# Substitutions in a minibinder against a DUF4265 domain-containing protein

The target was a DUF4265 domain-containing protein from Micromonosporaceae.

Target sequence: MTVVQVHFDLPVEHGGWPPVTVESLRAEPVGDDVVRLSGPPRFAFGVSSGDLIRVERDADGRHWATELVAWSGRCTIRVVPFGSGPLRGSLQRVLDAFELFGVCGEGIQQYGIVTLDVPADADLTGVQRVLRTGARDGWWDYEEGCVGDAWLAAAPG

Starting binder sequence: MPERENWYRGDDEEGESPLQRIYREQYELAYEYFPEELAGIDFAQNPEDFAEFQRLYQLAEDEFFQ

A model of the two together, with the target as the first chain:
Amino acid sequence: MTVVQVHFDLPVEHGGWPPVTVESLRAEPVGDDVVRLSGPPRFAFGVSSGDLIRVERDADGRHWATELVAWSGRCTIRVVPFGSGPLRGSLQRVLDAFELFGVCGEGIQQYGIVTLDVPADADLTGVQRVLRTGARDGWWDYEEGCVGDAWLAAAPG
Amino acid sequence: MPERENWYRGDDEEGESPLQRIYREQYELAYEYFPEELAGIDFAQNPEDFAEFQRLYQLAEDEFFQ
Repeated sequence: MTVVQVHFDLPVEHGGWPPVTVESLRAEPVGDDVVRLSGPPRFAFGVSSGDLIRVERDADGRHWATELVAWSGRCTIRVVPFGSGPLRGSLQRVLDAFELFGVCGEGIQQYGIVTLDVPADADLTGVQRVLRTGARDGWWDYEEGCVGDAWLAAAPG
Repeated sequence: MPERENWYRGDDEEGESPLQRIYREQYELAYEYFPEELAGIDFAQNPEDFAEFQRLYQLAEDEFFQ
């Protein structure tokens, strides 16, 4: 099984978020210049685990993402649990809150965020209800890093 | 690197992302209590400064909720 690193440019002004200008993600080659992402991004928008990404090599042989070829149908959600909230900033407790939906993810302790990988066939209404209830009740805030029409249609009106 | 896409923008390309807003608000609270400590922080040049920012924010939040 071949794994490569694919580099995503995030050229935003300094002093804020995100704290990096390049994000590297693991991927599997599936064509001459196409890779499949192995997991959700920590920072990038508009991409999810399983996405097909077109890449170009630079002079040093590094793969750079140039285009989304095909979205996998998976959503990327990022959650910031508040230190003063009921979860006391625990990233594991965020992951636990979504486990029963078949949602996996990663706690990034350095930044105090959780990146959630939501399967396309998950109970999207249920996931959104938990996210919105937690945000309403001061448990966390969150962002939709990559979502699609089914996610938007499942949102309570 | 003139041809590369910027992968940071979400569907709303006009303003802050939600995390940018969250961390700006945290920064503003931390700055209210620890302006001199925050003045030396540069997240883009030193990722470890993000941990220091978060520490200062937590201290400020504790003071705020006194």

All structures and binding effects were computed; none of these binders was made or assayed.

## The N-terminal loop and helical contacts

The first mutant placed histidine at binder Tyr8, which lay against target Leu10, Val12, Pro18, Phe43 and Phe45, and arginine at binder Leu19, which met target Trp17, Arg78 and Glu143. When these entered the starting design, the initial baseline, predicted binding declined sharply. No reliable pose emerged; both sites may be poorly suited to these polar replacements.

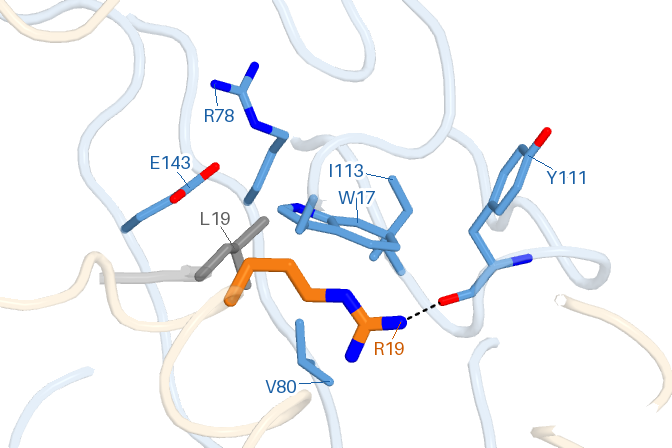
Arginine in place of Leu19 near target Trp17, Arg78 and Glu143, with the old side chain gray, the new orange and target residues blue. In every panel, a dashed line is a polar contact in that particular model; some don't hold up in repeat predictions, and the text doesn't count them.

Binding was next modelled for histidine in place of both Leu19 and Arg21, the latter salt-bridged to target Asp141. The pair hurt predicted binding. The binder could not be placed with confidence, leaving the cause unresolved.

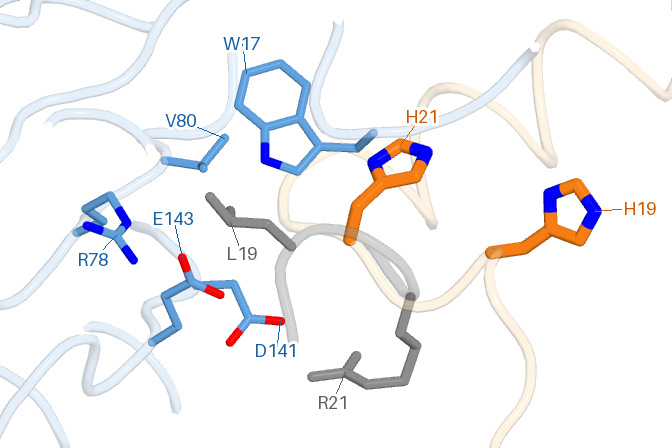
Histidines in place of Leu19 and Arg21, overlaid on the earlier pose near target Trp17 and Asp141.

The binder was modified with isoleucine in place of Gln20, which hydrogen-bonded to the target Trp17 backbone, and asparagine in place of Glu61, which bonded to target Ser84. Computed affinity fell steeply. The pose was uncertain, but isoleucine's inability to form side-chain hydrogen bonds may have contributed.

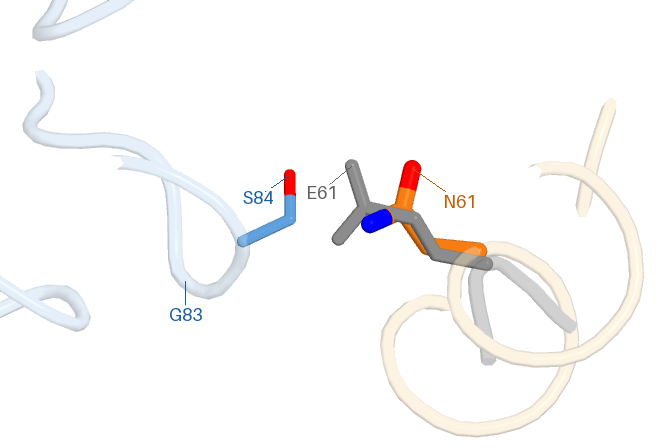
Asparagine in place of Glu61, overlaid on the earlier pose near target Gly83 and Ser84.

Binder Trp7 nestled among target Phe8, Val47 and Ala65 through Leu68, with backbone bonds to target Asp9 and Phe45. Histidine in its place, with glutamine in place of Glu61, yielded a weaker predicted grip than the baseline's. The binder shifted: His7 met target Gly46, Leu68, Trp71 and Cys146, while Gln61 had no lasting partner. The smaller ring probably could not anchor the loop.

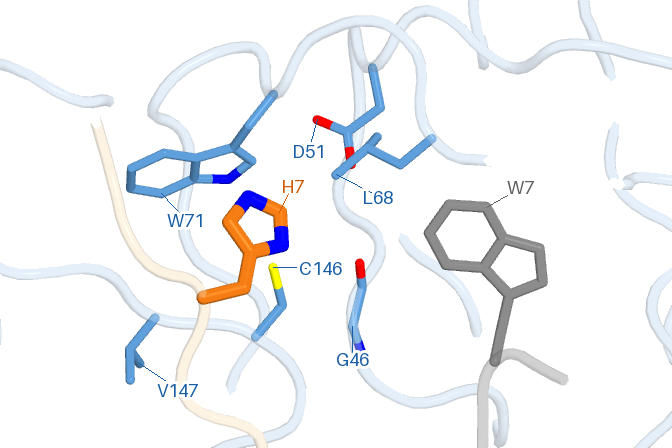
Histidine in place of Trp7 near target Gly46, Leu68 and Trp71, with the old binder overlaid on the new pose.

Serine in place of Gln20 and lysine in place of Arg21 altered the partners of target Trp17 and Asp141. Modelled binding worsened, and no dependable pose was found. Since lysine kept the charge, serine's short reach was a plausible cause.

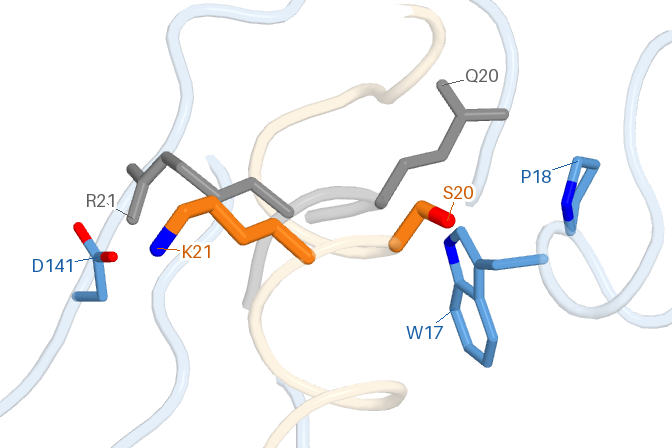
Serine and lysine in place of Gln20 and Arg21, near target Trp17 and Asp141.

Phenylalanine in place of Trp7 and tryptophan in place of Tyr8 changed the rings facing target Phe8 and Leu10, respectively. This mutant seemed, by prediction, to bind less strongly than the baseline. In a shifted pose, binder Trp8 took over much of the former Trp7 site and Phe7 made no stable contact, suggesting that this site preferred tryptophan.

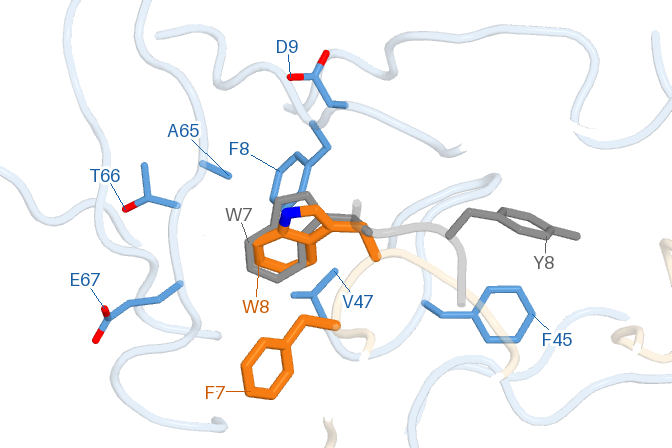
Phenylalanine and tryptophan in place of Trp7 and Tyr8, near target Phe8, Phe45 and Val47.

Binder Arg9 grazed target Phe45, while binder Tyr23 rested on target Trp17 and bonded to the target Tyr111 backbone. When leucine and glutamate, respectively, took their places, predicted binding declined greatly. No trustworthy pose remained; a charge may have been costly beside the target's tryptophan.

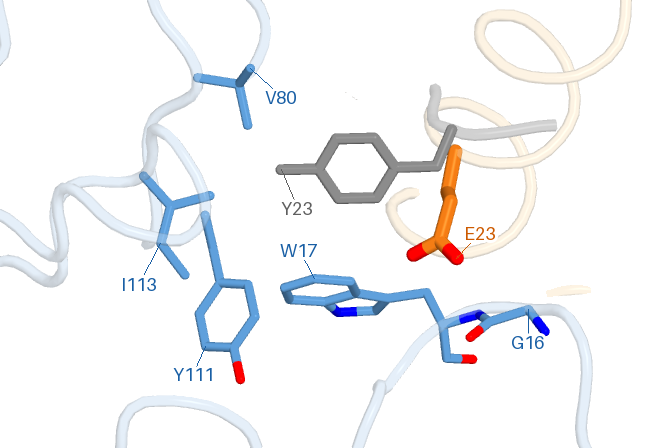
Glutamate in place of Tyr23, overlaid on the earlier pose near target Trp17 and Tyr111.

## The loop's flanks and the start of helix 1

Binding was evaluated for leucine in place of Arg4, which touched target Asp9 and Trp64, and serine in place of Leu19, beside target Trp17. The pair neither helped nor hurt predicted binding. Leu4 kept both contacts, and Ser19 hydrogen-bonded to target Trp17 and Glu143, perhaps offsetting its smaller nonpolar surface.

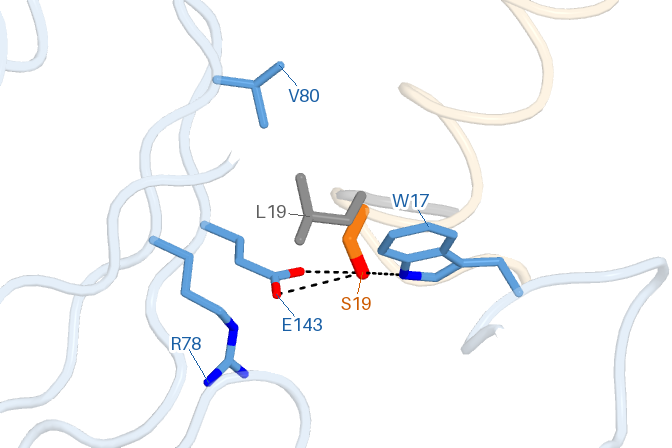
Serine in place of Leu19, near target Trp17 and Glu143.

The binder next received valine in place of Leu19 and tyrosine in place of Arg21, the partners of target Glu143 and Asp141. Computed affinity held steady. Val19 met target Trp17, Ile113 and Glu143 and kept the backbone bond to the last. Tyr21 found no consistent partner, suggesting that the salt bridge was dispensable.

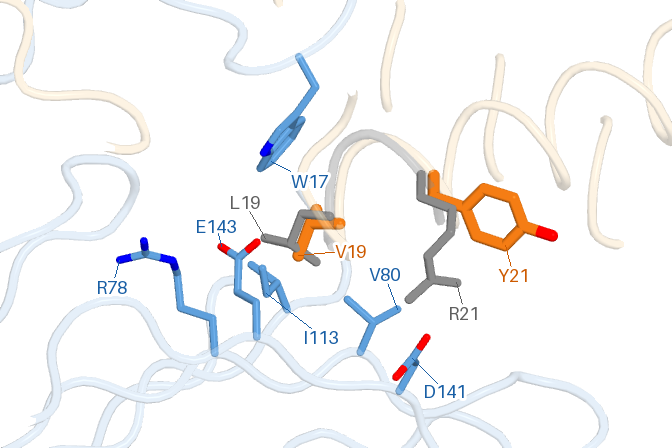
Valine and tyrosine in place of Leu19 and Arg21, near target Trp17, Ile113 and Asp141.

Isoleucine in place of Arg4, beside target Asp9 and Trp64, and valine in place of Ser17, against target Phe45, yielded about the same predicted grip. Ile4 formed a backbone bond with target Thr66, and Val17 kept the existing contact. Binder Glu61 released target Ser84, so gains and losses may have balanced.

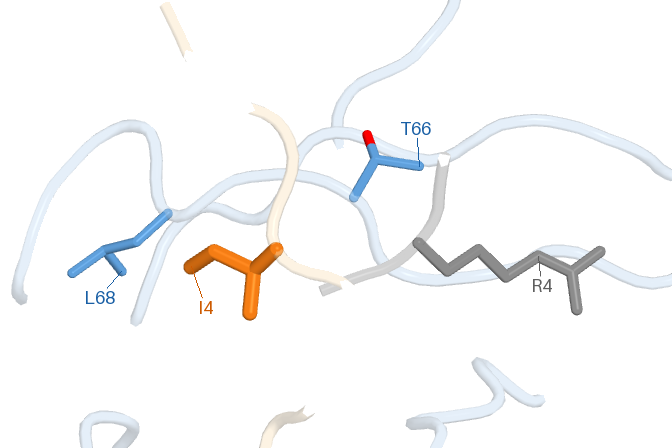
Isoleucine in place of Arg4 near target Thr66 and Leu68, with the old binder overlaid on the new pose.

Valine in place of Glu3, which skimmed target Glu56, was paired with serine in place of Arg4. Modelled binding held. Val3 only brushed target Thr66, and Ser4 hydrogen-bonded to target Asp9. Position 4 thus appeared to accept quite different side chains.

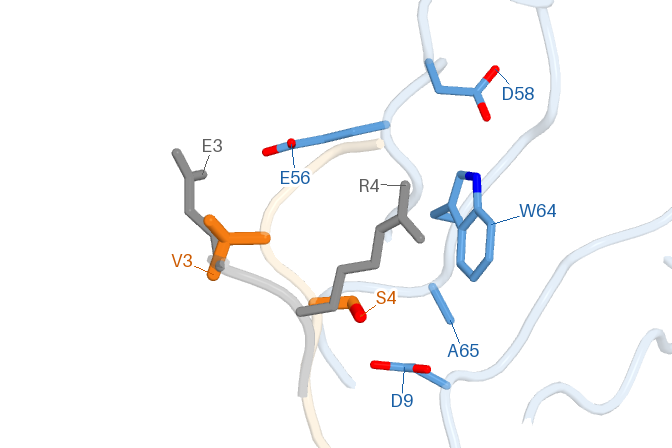
Valine and serine in place of Glu3 and Arg4, near target Asp9, Glu56 and Trp64.

Another mutant had histidine in place of Glu5, which lightly touched target Asp9 and Thr66, and tyrosine in place of Asp42, which had no regular contact. It seemed to bind far less strongly than the baseline in the prediction. Its pose was unresolved, and the sparse original contacts did not explain the loss.

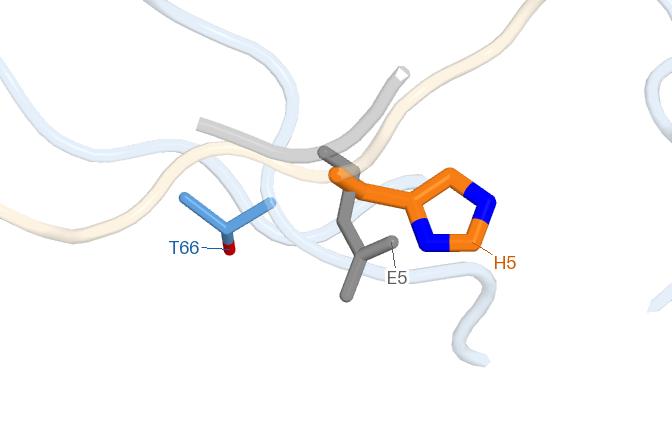
Histidine in place of Glu5, near target Thr66.

Binder Asn6 lay against target Pro11, and Gln20 bonded to the target Trp17 backbone. When serine and alanine, respectively, were introduced in their places, predicted binding declined. Ser6 made only glancing contacts, while Ala20 still touched target Trp17 but lacked the hydrogen bond. Every Gln20 replacement had accompanied a loss, suggesting that this bond mattered, although none was made alone.

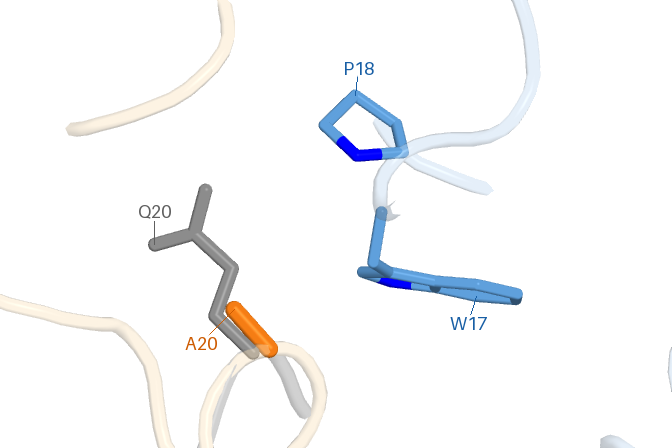
Alanine in place of Gln20, near target Trp17 and Pro18.

## Helices 1 and 3 and their adjoining loops

Binding was evaluated for threonine in place of Ser17, against target Phe45, and tyrosine in place of Gln54, which had no persistent contact. The pair helped predicted binding and became the baseline. Thr17 kept its contact, Tyr54 reached target Gly112, and binder Phe50 gained target Pro19. A broader helix 3 interface was a plausible reason, though neither substitution was isolated.

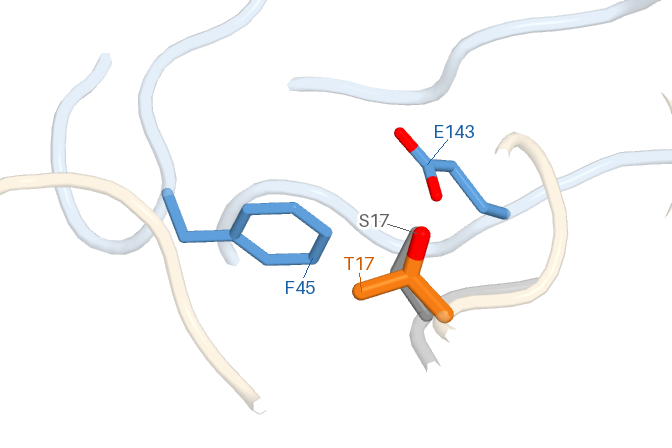
Threonine in place of Ser17, near target Phe45 and Glu143.

This baseline was modified with arginine in place of Leu19, beside target Trp17, Arg78 and Glu143, and isoleucine in place of Phe50, which met target Trp17, Pro19 and Tyr111. Computed affinity fell sharply. Arg19 bonded to the target Tyr111 backbone but lost target Arg78, while Ile50 exchanged target Pro19 for Gln110. Both Arg19 mutants had fared very poorly, possibly because they brought a bulky positive group near target Arg78.

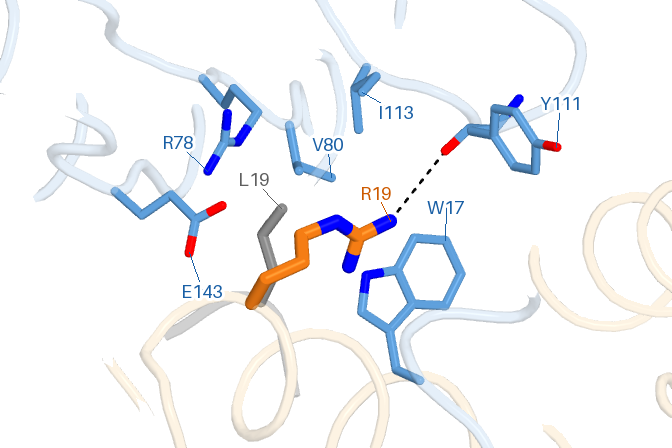
Arginine in place of Leu19, near target Arg78, Tyr111 and Glu143.

Serine in place of binder Phe43, then only grazing target Gly16, and histidine in place of Phe50 yielded a predicted grip about as firm as the baseline's. Ser43 remained marginal, and His50 preserved the contacts with target Trp17, Pro19 and Tyr111, suggesting that a flat ring sufficed. Neither was carried forward.

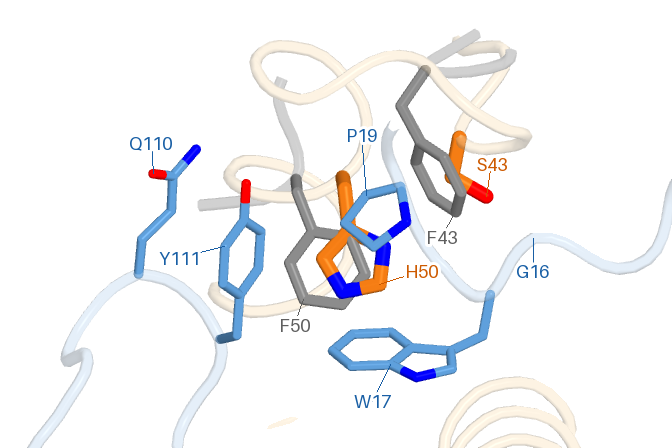
Serine and histidine in place of binder Phe43 and Phe50, near target Gly16, Trp17 and Tyr111.

Valine in place of the same binder Phe43 was then paired with glycine in place of Gln45, which lacked a stable partner. Modelled binding improved, and both joined the baseline. Val43 settled against target Gly16, Gly45 brushed target Pro19, and binder Asn46 gained a backbone bond with that proline, although Leu19 lost its backbone bond to target Glu143. The pair may have let the loop fit more closely.

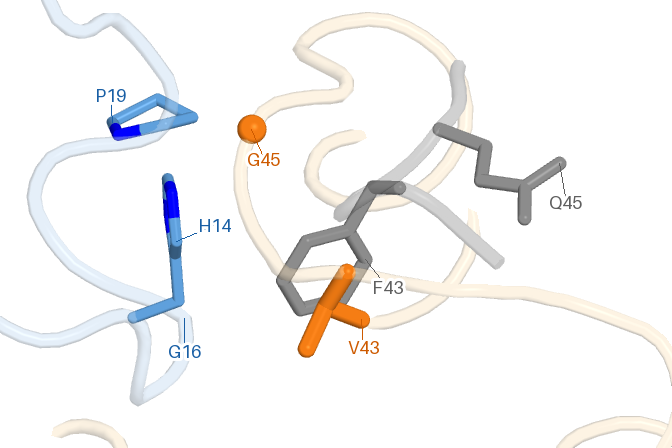
Valine and glycine in place of binder Phe43 and Gln45, near target His14, Gly16 and Pro19.

Glutamate in place of Asp11, which made no sustained contact, accompanied valine in place of Ile22, which touched target Val80 and Asp141. The mutant seemed, by prediction, to bind more strongly than the baseline, and both substitutions were kept. Glu11 stayed unengaged and Val22 retained the same partners, so local contacts did not explain the gain. Elsewhere, among other small changes, binder Tyr54 reached target Gln110.

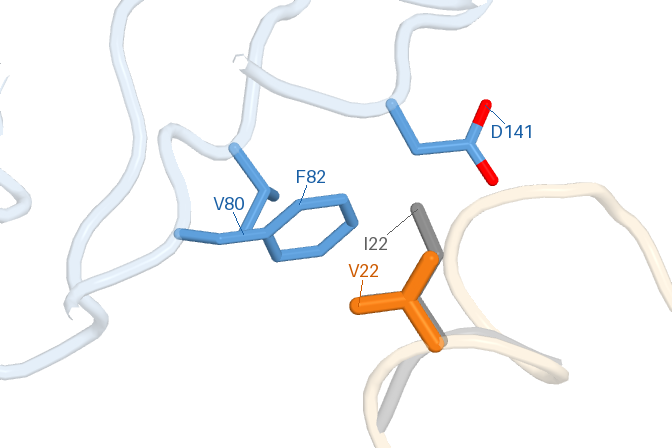
Valine in place of Ile22, near target Val80, Phe82 and Asp141.

## The interface as a whole

The best design carried Glu11, Thr17, Val22, Val43, Gly45 and Tyr54. It had a confidently modelled interface and was predicted to bind far better than the starting design.

Final binder sequence: MPERENWYRGEDEEGETPLQRVYREQYELAYEYFPEELAGIDVAGNPEDFAEFYRLYQLAEDEFFQ

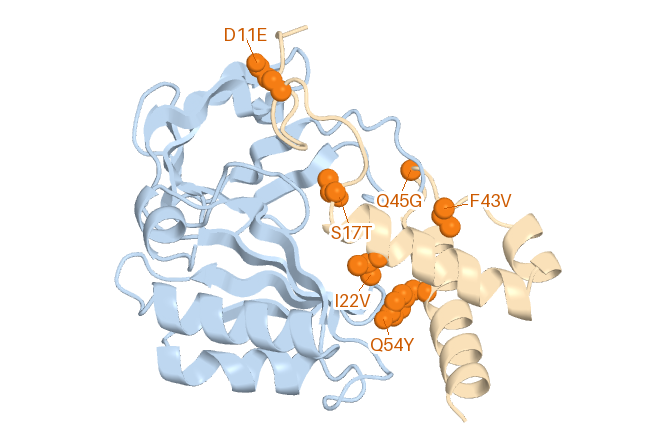
The final complex, with the target pale blue, the binder pale orange and side chains that differ from the start as orange spheres.

The predictions favored an aromatic anchor in the binder's N-terminal loop: Trp7 against target Phe8 and Val47, secured by backbone bonds, and Tyr8 against target Leu10 and Phe45. Around target Trp17, they favored an uncharged, small or aliphatic residue at binder position 19, hydrogen-bonding glutamine at 20, tyrosine at 23 and a ring at 50. Gains came with threonine at 17 plus tyrosine at 54, valine at 43 plus glycine at 45, and glutamate at 11 plus valine at 22. Positions 3 and 4 appeared tolerant.

The predictions disfavored replacing binder Trp7, Tyr8 or Gln20, placing arginine or histidine at 19 or glutamate at 23, and combining histidine at 5 with tyrosine at 42. Because every mutant carried paired substitutions, preferences at single positions remained inferences.